Antibody mutations at the surface of an immunity protein 45 domain

The antibody covered a largely acidic surface, built mostly from loops, on an immunity protein 45 domain-containing protein from Pseudomonadota. Aspartates and glutamates were spread across it, with a few hydrophobic side chains among them. The binder was an Fv, a pair of heavy and light variable domains.

Target sequence: MFEKVKLVDSRDACIWHGNILRARGKYPYEEFVDFMVFETLSEDRPHGLIVTSGYKAGLILVYLPKESSSLDGGVDREWVVSNWDKWIYPDCNVSDVYLIDKYEATPII

Starting antibody: VH: QVQLVQSGAEVKKPGSSVKVSCKASGGTIQKRGVHWVRQAPGQGLEWMGIILALADKTYYNQRFKGRVTITADESTSTAYMELSSLRSEDTAVYYCARGGDGFSRGKELQVWGQGTLVTVSS VL: DIVMTQTPLSLSVTPGQPASISCRSSQSLLQGLNHNLLHWYLQKPGQSPQLLIYEASKRASGVPDRFSGSGSGTDFTLKISRVEAEDVGVYYCMQAMEYPITFGQGTKLEIK

Structure prediction before any mutation:
């Protein structure tokens, strides 16, 4: 159901809003931390990453610059790989990051 | 709801240029790719290119060999397509189109302009 | 460039009867495990194209459930379970896997 592929090995040129970047976390995160890609209201910083896992869920990690935009309308994957250490989360090597399509559907209560 | 409104029909002579406008209302153009697609009379759809105004990125169909230029004016929410060195076979309806505002990964063209007839006659 | 081939190119259908349109691509349109980057459009006479089906099988907003799409990889099908007079027009498949974006030749649907 969900595709799990290393970010550096993905064939997609684009990381879409709603996609998740799963990295090994260091304090203050758990063993793994999820960063979900989202669309902002800002033209100057059109994309962002928000923590969606664990105790720190809801924390905005970063707002990404215009240059991160893919022609397809999401985030350029190659830009993310090349700029991971500077912009995103250098505590995890980008070669160890997983790209996840989406979370499973909300459970029925 | 975003709507795309295009400039009016034009009649051009061979060798000249045409610039078609595509204005977004009820939304903006800079955060979504604006595509240009043309249709010759009685023929199918032919994709010409795309602009993402926010990042000043473009891609053109090589079939036009540098005759097409796609630009955008973010202040007016308007995209433009200019086709130069016009030939009679460039007679077509020219459409602008973009994706919708919801989650999308497939470049599906949810919103289309009404089309602009460009007639090139000798 | 990915070549898109539609069959048939013309289809004449009695109202209330089903219709089926095939679209084949020269390369796989499957992105990842689940995303077939193949879309279907209807262009009614005198109108702009309108999106019917996206990602092979998902109906666009407002599209009646008599329209359905199926297929994966290189072979795709659009079906209309019961054709109505308002379904007249030209149907196009479109691949969005790579640039340049390419369309099938179109299938003209007419009422008998």
């Amino acid at each position: 159901m969900f595709e799990k592929v290393k970010l550096v090995d993905s064939r997609d040129a684009c990381i879409w809003h709603g996609n998740i970047l799963r990295a090994r976390g260091k304090y203050p995160y758990e063993e793994f931390v999820d960063f979900m890609v989202f669309e902002t209201l800002s033209e100057d910083r059109p994309h962002g990453l928000i923590v969606t896992s664990g105790y720190k869920a809801g924390l905005i990690l970063v707002y990404l610059p215009k240059e991160s935009s893919s022609l397809d309308g999401g985030v350029d994957r190659e830009w993310v790989v090349s700029n991971w250490d500077k912009w995103i989360y250098p505590d995890c090597n980008v070669s160890d990051v997983y790209l996840i399509d989406k979370y499973e559907a909300t459970p029925i209560i | 709801q975003v709507q795309l409104v295009q400039s009016g029909a034009e009649v051009k002579k061979p060798g000249s240029s045409v610039k078609v406008s595509c204005k977004a209302s009820g939304g903006t153009i800079q955060k979504r790719g604006v595509h240009w697609v043309r249709q010759a009379p009685g023929q199918g759809l032919e994709w010409m290119g795309i602009i993402l105004a926010l990042a000043d990125k473009t891609y053109y169909n090589q079939r036009f060999k540098g005759r097409v230029t796609i630009t955008a004016d973010e202040s007016t929410s308007t995209a433009y397509m200019e086709l130069s060195s016009l030939r009679s076979e460039d007679t077509a309806v020219y459409y602008c189109a973009r994706g919708g505002d919801g989650f999308s990964r497939g470049k599906e063209l949810q919103v289309w302009g009404q089309g602009t007839l460009v007639t090139v006659s000798s | 460039d990915i070549v898109m081939t539609q069959t048939p190119l013309s289809l004449s259908v009695t109202p209330g009867q089903p219709a089926s349109i095939s679209c084949r691509s020269s390369q796989s349109l499957l992105q990842g495990l689940n995303h077939n980057l193949l879309h279907w459009y209807l262009q009614k006479p005198g109108q702009s194209p309108q999106l019917l089906i996206y990602e092979a099988s998902k109906r666009a907003s407002g599209v009646p459930d008599r329209f359905s799409g199926s297929g994966s990889g290189t072979d795709f099908t659009l079906k209309i379970s019961r054709v109505e007079a308002e379904d007249v027009g030209v149907y196009y498949c479109m691949q969005a896997m790579e640039y340049p974006i390419t369309f099938g030749q179109g299938t003209k649907l007419e009422i008998k």

Numbering is sequential along each chain and follows no antibody convention. The structures were computed, and the effects on binding, however reasonable they seem, were predicted rather than measured.

At the start, CDR-H1 lay along target E39 to E43, CDR-H2 covered target P46, K66, S69 and L71, and CDR-H3 reached target W16, H17, D72 and D101. On the light chain, CDR-L1 met target E3, D12 and D101, and CDR-L3 met target L71 and D72. Each round made one mutation in the parent, meaning the best design so far, and was judged against it.

1. The first round changed K to G at heavy position 107 in CDR-H3, where the lysine lay against target D72 and formed a salt bridge with it. Predicted affinity fell, and the parent was kept. The variant could not be placed reliably on the target, so its contacts were unknown. Losing the charge pair, or loosening the loop with glycine, may have been responsible.

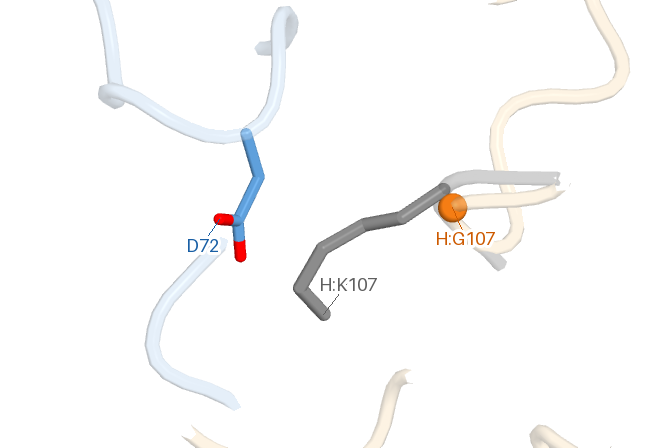
K to G at heavy position 107, laid onto the parent's pose, with the old residue gray, the new one orange and target D72 blue. Dashes in these pictures mark polar contacts in a single prediction; the text follows the consensus of the predictions, so the two can differ.

2. Heavy L54 in CDR-H2 rested against target E43, P46 and K66. The mutation of L to F at this position was predicted to impair binding, so leucine stayed. No dependable model of the complex emerged, though one possibility is that the rigid ring was too bulky for the space leucine filled.

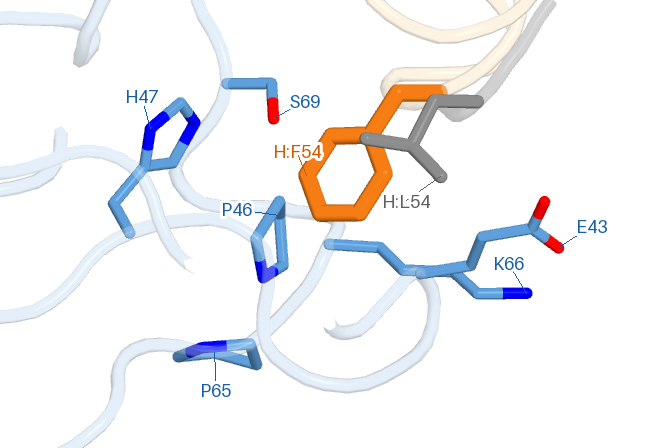
L to F at heavy position 54, laid onto the parent's pose, with target E43, P46, K66 and their neighbours.

3. The next mutation was I to R at light position 101 in CDR-L3, where isoleucine had no consistent contact with the target. Predicted affinity rose sharply, and the variant became the parent. The arginine formed a salt bridge with target D72. This pairing apparently outweighed two side effects: heavy K107 no longer packed against that aspartate, and the like-charged heavy E108 now sat close to it.

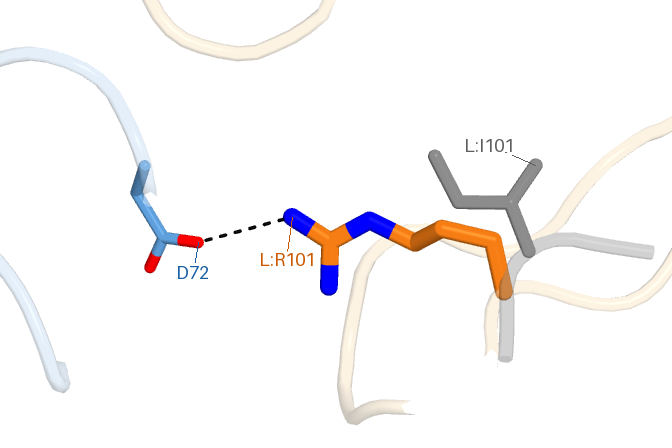
I to R at light position 101, with target D72.

4. This round changed K to Y at heavy position 31 in CDR-H1. The lysine had hydrogen-bonded to the backbone of target T40 and leaned on target E43. The mutation was predicted to be deleterious and was dropped. Tyrosine only grazed target L41, S42 and E43, so the cost probably came from losing the backbone bond and a positive charge beside an acidic stretch.

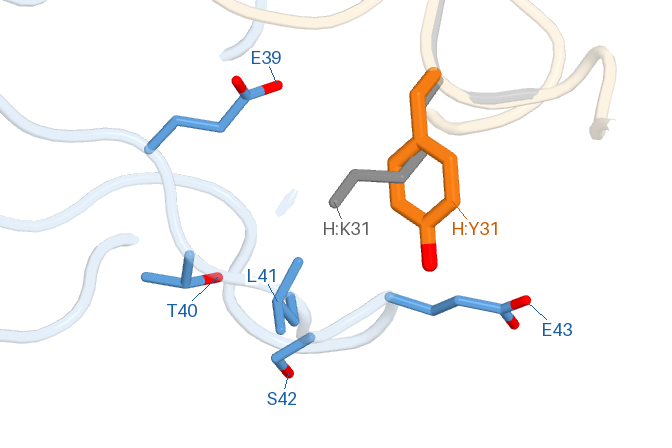
K to Y at heavy position 31, with target E39 through E43.

5. Light G32 in CDR-L1 made only glancing contact with target E3 and D12. Changing G to S at position 32 was predicted to improve binding greatly, and the mutation was carried forward. Serine nestled against target V5 and S10, hydrogen-bonded to the backbone of target R11, and bonded to target D12 through both its side chain and its backbone. Light L33 also gained packing on target K4 and L99, and light N34 a hydrogen bond to target E3. The small hydroxyl group seemed to seat the whole loop.

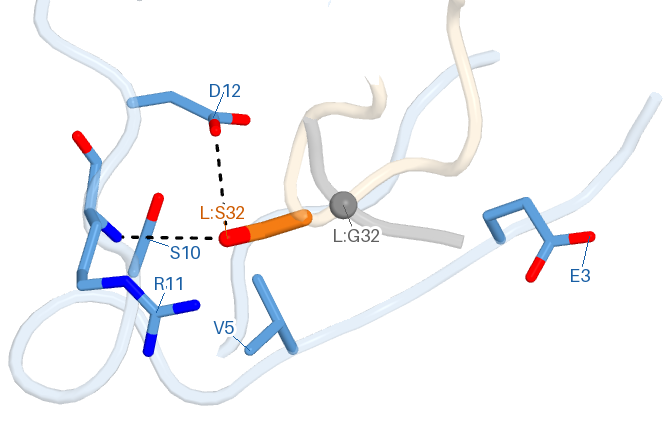
G to S at light position 32, with target E3, V5, S10, R11 and D12.

6. In CDR-H1, heavy Q30 lay against target E43 and hydrogen-bonded to it. The mutation of Q to S at position 30 was predicted to be neutral, leaving the parent in place. Serine still bonded to the glutamate, which suggested that the extra packing of glutamine added little.

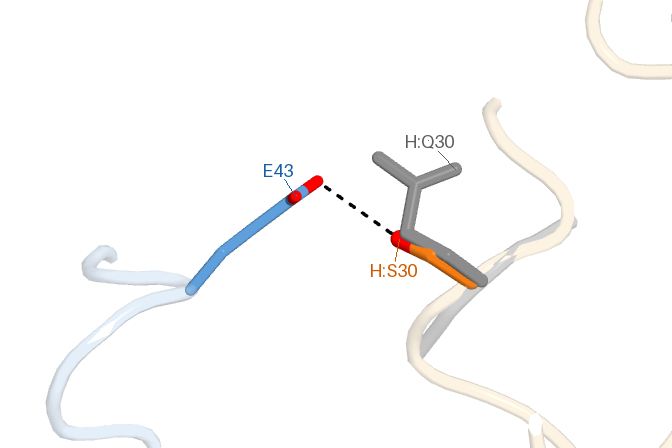
Q to S at heavy position 30, with target E43.

7. The same glutamine, with its contacts to target E43, was next replaced by a ring: Q to Y at heavy position 30. Predicted affinity held about level, and glutamine was retained. Tyrosine lay on target E43 and hydrogen-bonded to target K66, while heavy F103 lost contact with target G73. The position appeared to tolerate very different sizes.

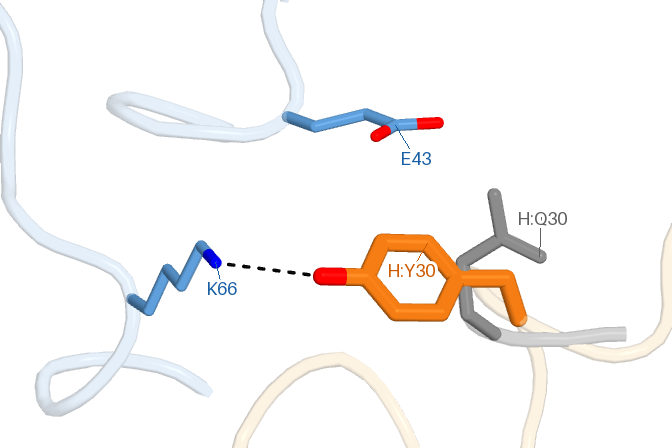
Q to Y at heavy position 30, with target E43 and K66.

8. This round changed S to R at light position 32, where serine touched target V5 and S10 and hydrogen-bonded to target R11 and D12. Predicted affinity fell, so serine remained. Arginine formed salt bridges with target D12 and D101 and lay across target V5, D12 and L99, but light L33 lost its packing on target E3, K4 and L99. The long side chain probably won its charge pairs by displacing its neighbour.

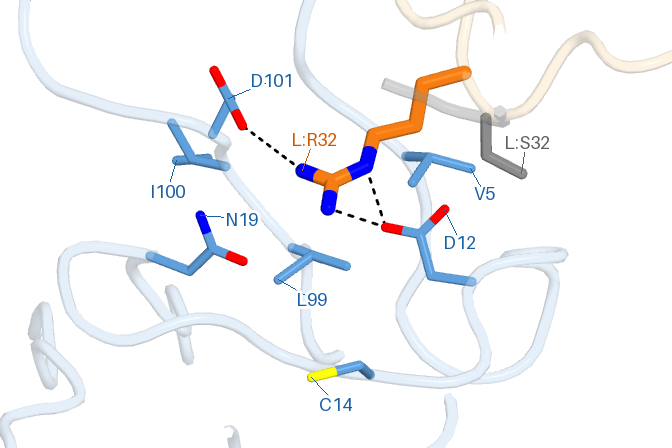
S to R at light position 32, with target residues including V5, D12, L99 and D101.

9. On the heavy chain, R32 in CDR-H1 formed a salt bridge with target E39. Changing R to K at heavy position 32 made little difference to predicted affinity, and the parent stood. Lysine had no lasting contact with the target. Either the bridge contributed little, or a positive charge in the vicinity may have sufficed.

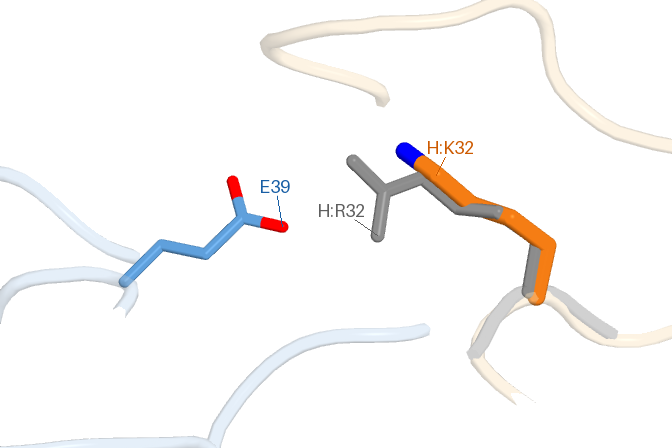
R to K at heavy position 32, with target E39.

10. Next came Q to S at light position 31 in CDR-L1, where glutamine rested against target D12. The mutation was predicted to be beneficial and joined the parent. Serine merely brushed target R11 and D12, so new contacts did not explain the gain. A shorter side chain may have eased crowding beside light S32.

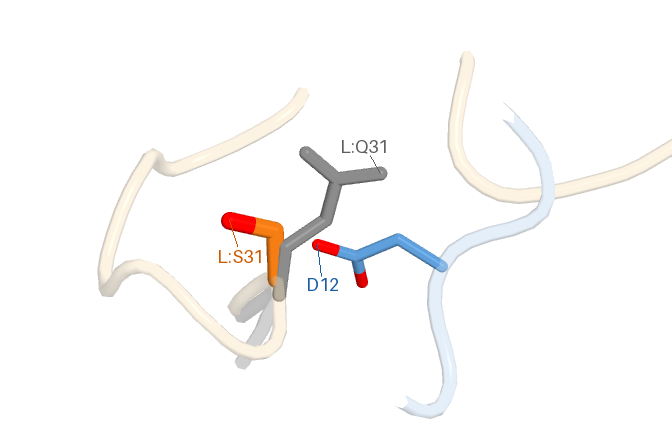
Q to S at light position 31, with target D12.

11. The mutation of Q to S at heavy position 30 was repeated in the updated parent, where glutamine still touched and hydrogen-bonded to target E43. It was again predicted to be neutral and was not adopted. As before, serine preserved the hydrogen bond, apparently an adequate substitute.

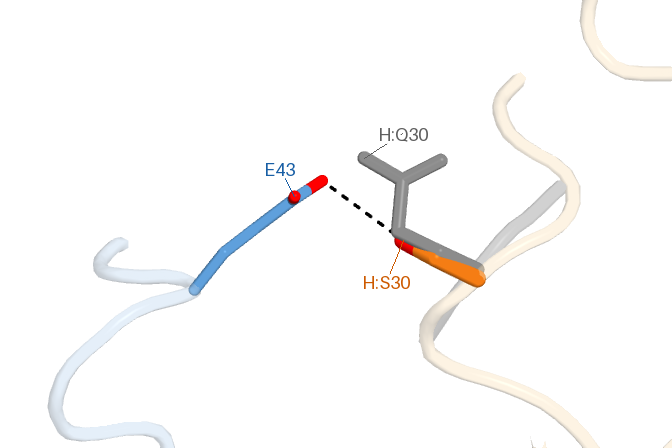
Q to S at heavy position 30, beside target E43.

12. Light N34 in CDR-L1 sat against target E3 and hydrogen-bonded to it. With N to G at position 34, predicted affinity stayed about the same, and asparagine was kept. Glycine scarcely reached the glutamate, implying that this contact carried little weight.

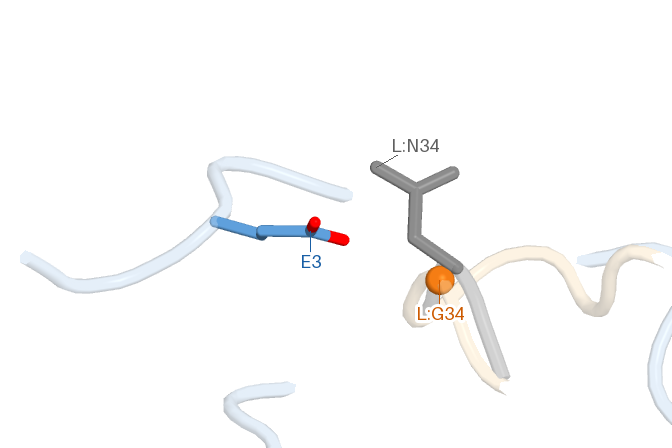
N to G at light position 34, with target E3.

13. This round changed S to R at light position 31, where serine had only faint contact with target R11 and D12. The mutation was predicted to impair binding and was set aside. Arginine lay against target D12 and formed a salt bridge with it, but light S32 lost a hydrogen bond to that aspartate. Together with the glutamine result, this suggested that long side chains here interfered with the neighbouring serine.

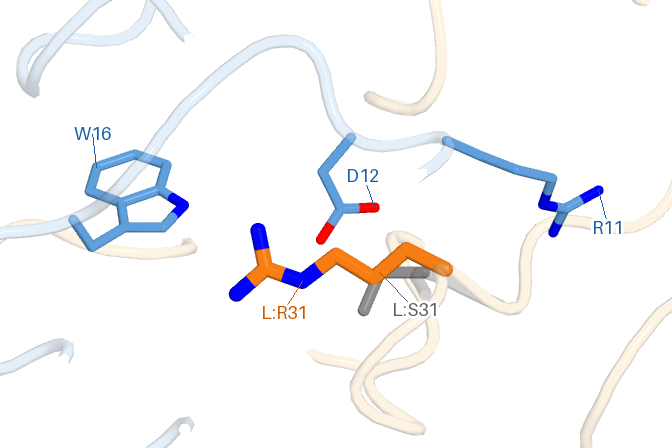
S to R at light position 31, with target R11, D12 and W16.

14. Light L33 in CDR-L1 was packed among target E3, K4, L99 and D101. Changing L to N at position 33 was predicted to be deleterious, and leucine stayed. Of those partners, asparagine kept only target D101, and light N34 lost its packing on target E3. The polar amide was probably a poor match for a patch formed partly by leucine and the carbon stems of charged residues.

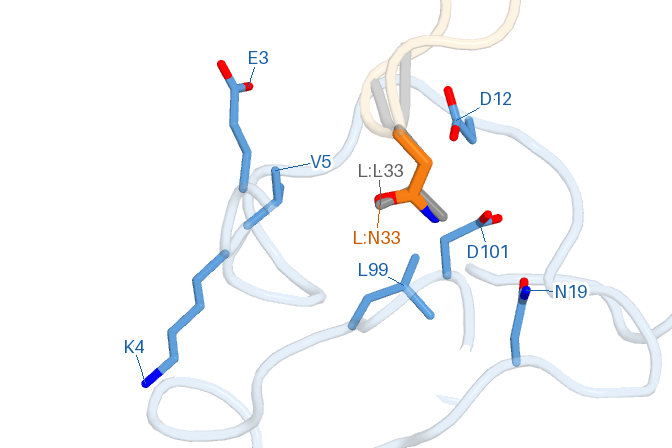
L to N at light position 33, with target residues including E3, K4, L99 and D101.

15. In CDR-H3, the mutation was F to Y at heavy position 103, where the ring just skimmed target W16 and H17. Predicted affinity was essentially unchanged, so phenylalanine remained. Tyrosine made only marginal contact with target H17, and its hydroxyl seemed to find no partner.

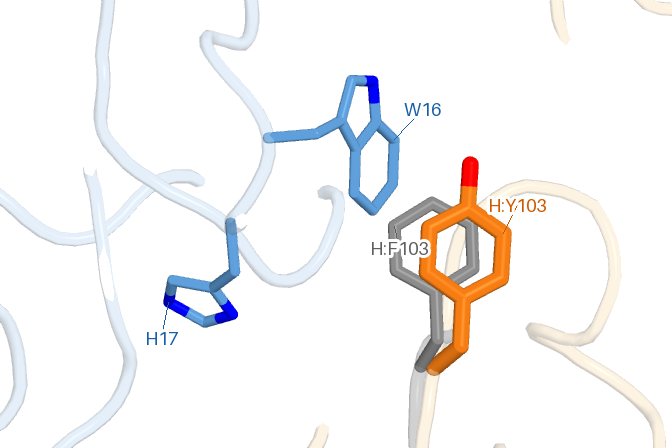
F to Y at heavy position 103, with target W16 and H17.

16. The mutation of S to R at light position 32 returned, now beside light S31. The outgoing serine had touched target S10 and hydrogen-bonded to target D12 and the backbone of target R11. Predicted affinity fell steeply, and the parent was kept. Arginine lay on target V5 and bonded to the backbone of target D9, while light N34 lost its packing on target E3 and heavy K57 gained a salt bridge with target D76. Unlike in round 8, no salt bridge to target D12 replaced the serine's bonds, which may explain the larger penalty.

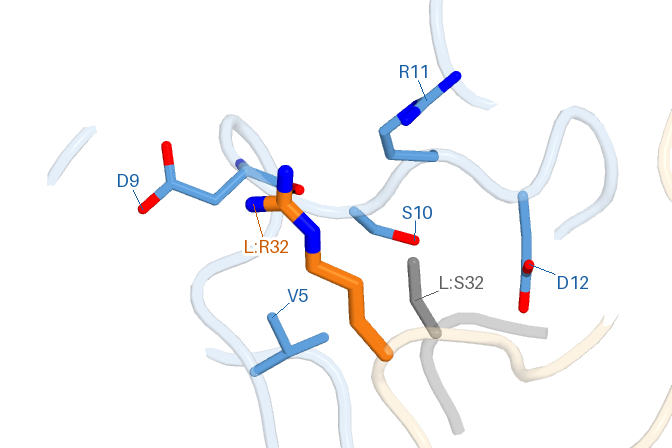
S to R at light position 32, with target V5 and D9 through D12.

The best design overall was the parent established in round 10. It carried three light-chain mutations, Q to S at position 31, G to S at position 32 and I to R at position 101, and its predicted affinity was far above that of the starting antibody.

Final antibody: VH: QVQLVQSGAEVKKPGSSVKVSCKASGGTIQKRGVHWVRQAPGQGLEWMGIILALADKTYYNQRFKGRVTITADESTSTAYMELSSLRSEDTAVYYCARGGDGFSRGKELQVWGQGTLVTVSS VL: DIVMTQTPLSLSVTPGQPASISCRSSQSLLSSLNHNLLHWYLQKPGQSPQLLIYEASKRASGVPDRFSGSGSGTDFTLKISRVEAEDVGVYYCMQAMEYPRTFGQGTKLEIK

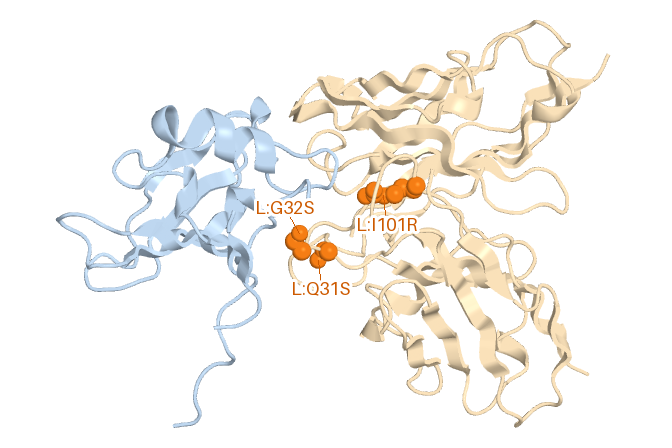
The whole final complex, with the target pale blue, the antibody pale orange and the side chains that differ from the start as orange spheres.

Against this target, the predictions favored a closely fitted CDR-L1 and a well-placed positive charge. On the light chain, that meant a small residue at 31, serine at 32 to hydrogen-bond with target R11 and D12, hydrophobic leucine at 33 against target K4 and L99, and arginine at 101 to pair with target D72. On the heavy chain, they favored keeping lysine at 31 and leucine at 54, along with lysine at 107, although that was tested only before light R101 was present. Heavy positions 30, 32 and 103 and light position 34 tolerated the substitutions tried.

The predictions disfavored arginine at light 31 or 32, asparagine at light 33, the aromatic rings tried at heavy 31 and 54, and glycine at heavy 107. Acidic as the surface was, an added salt bridge was predicted to help at a previously unengaged position, and to hurt where it came at the expense of the hydrogen bonds and packing of CDR-L1.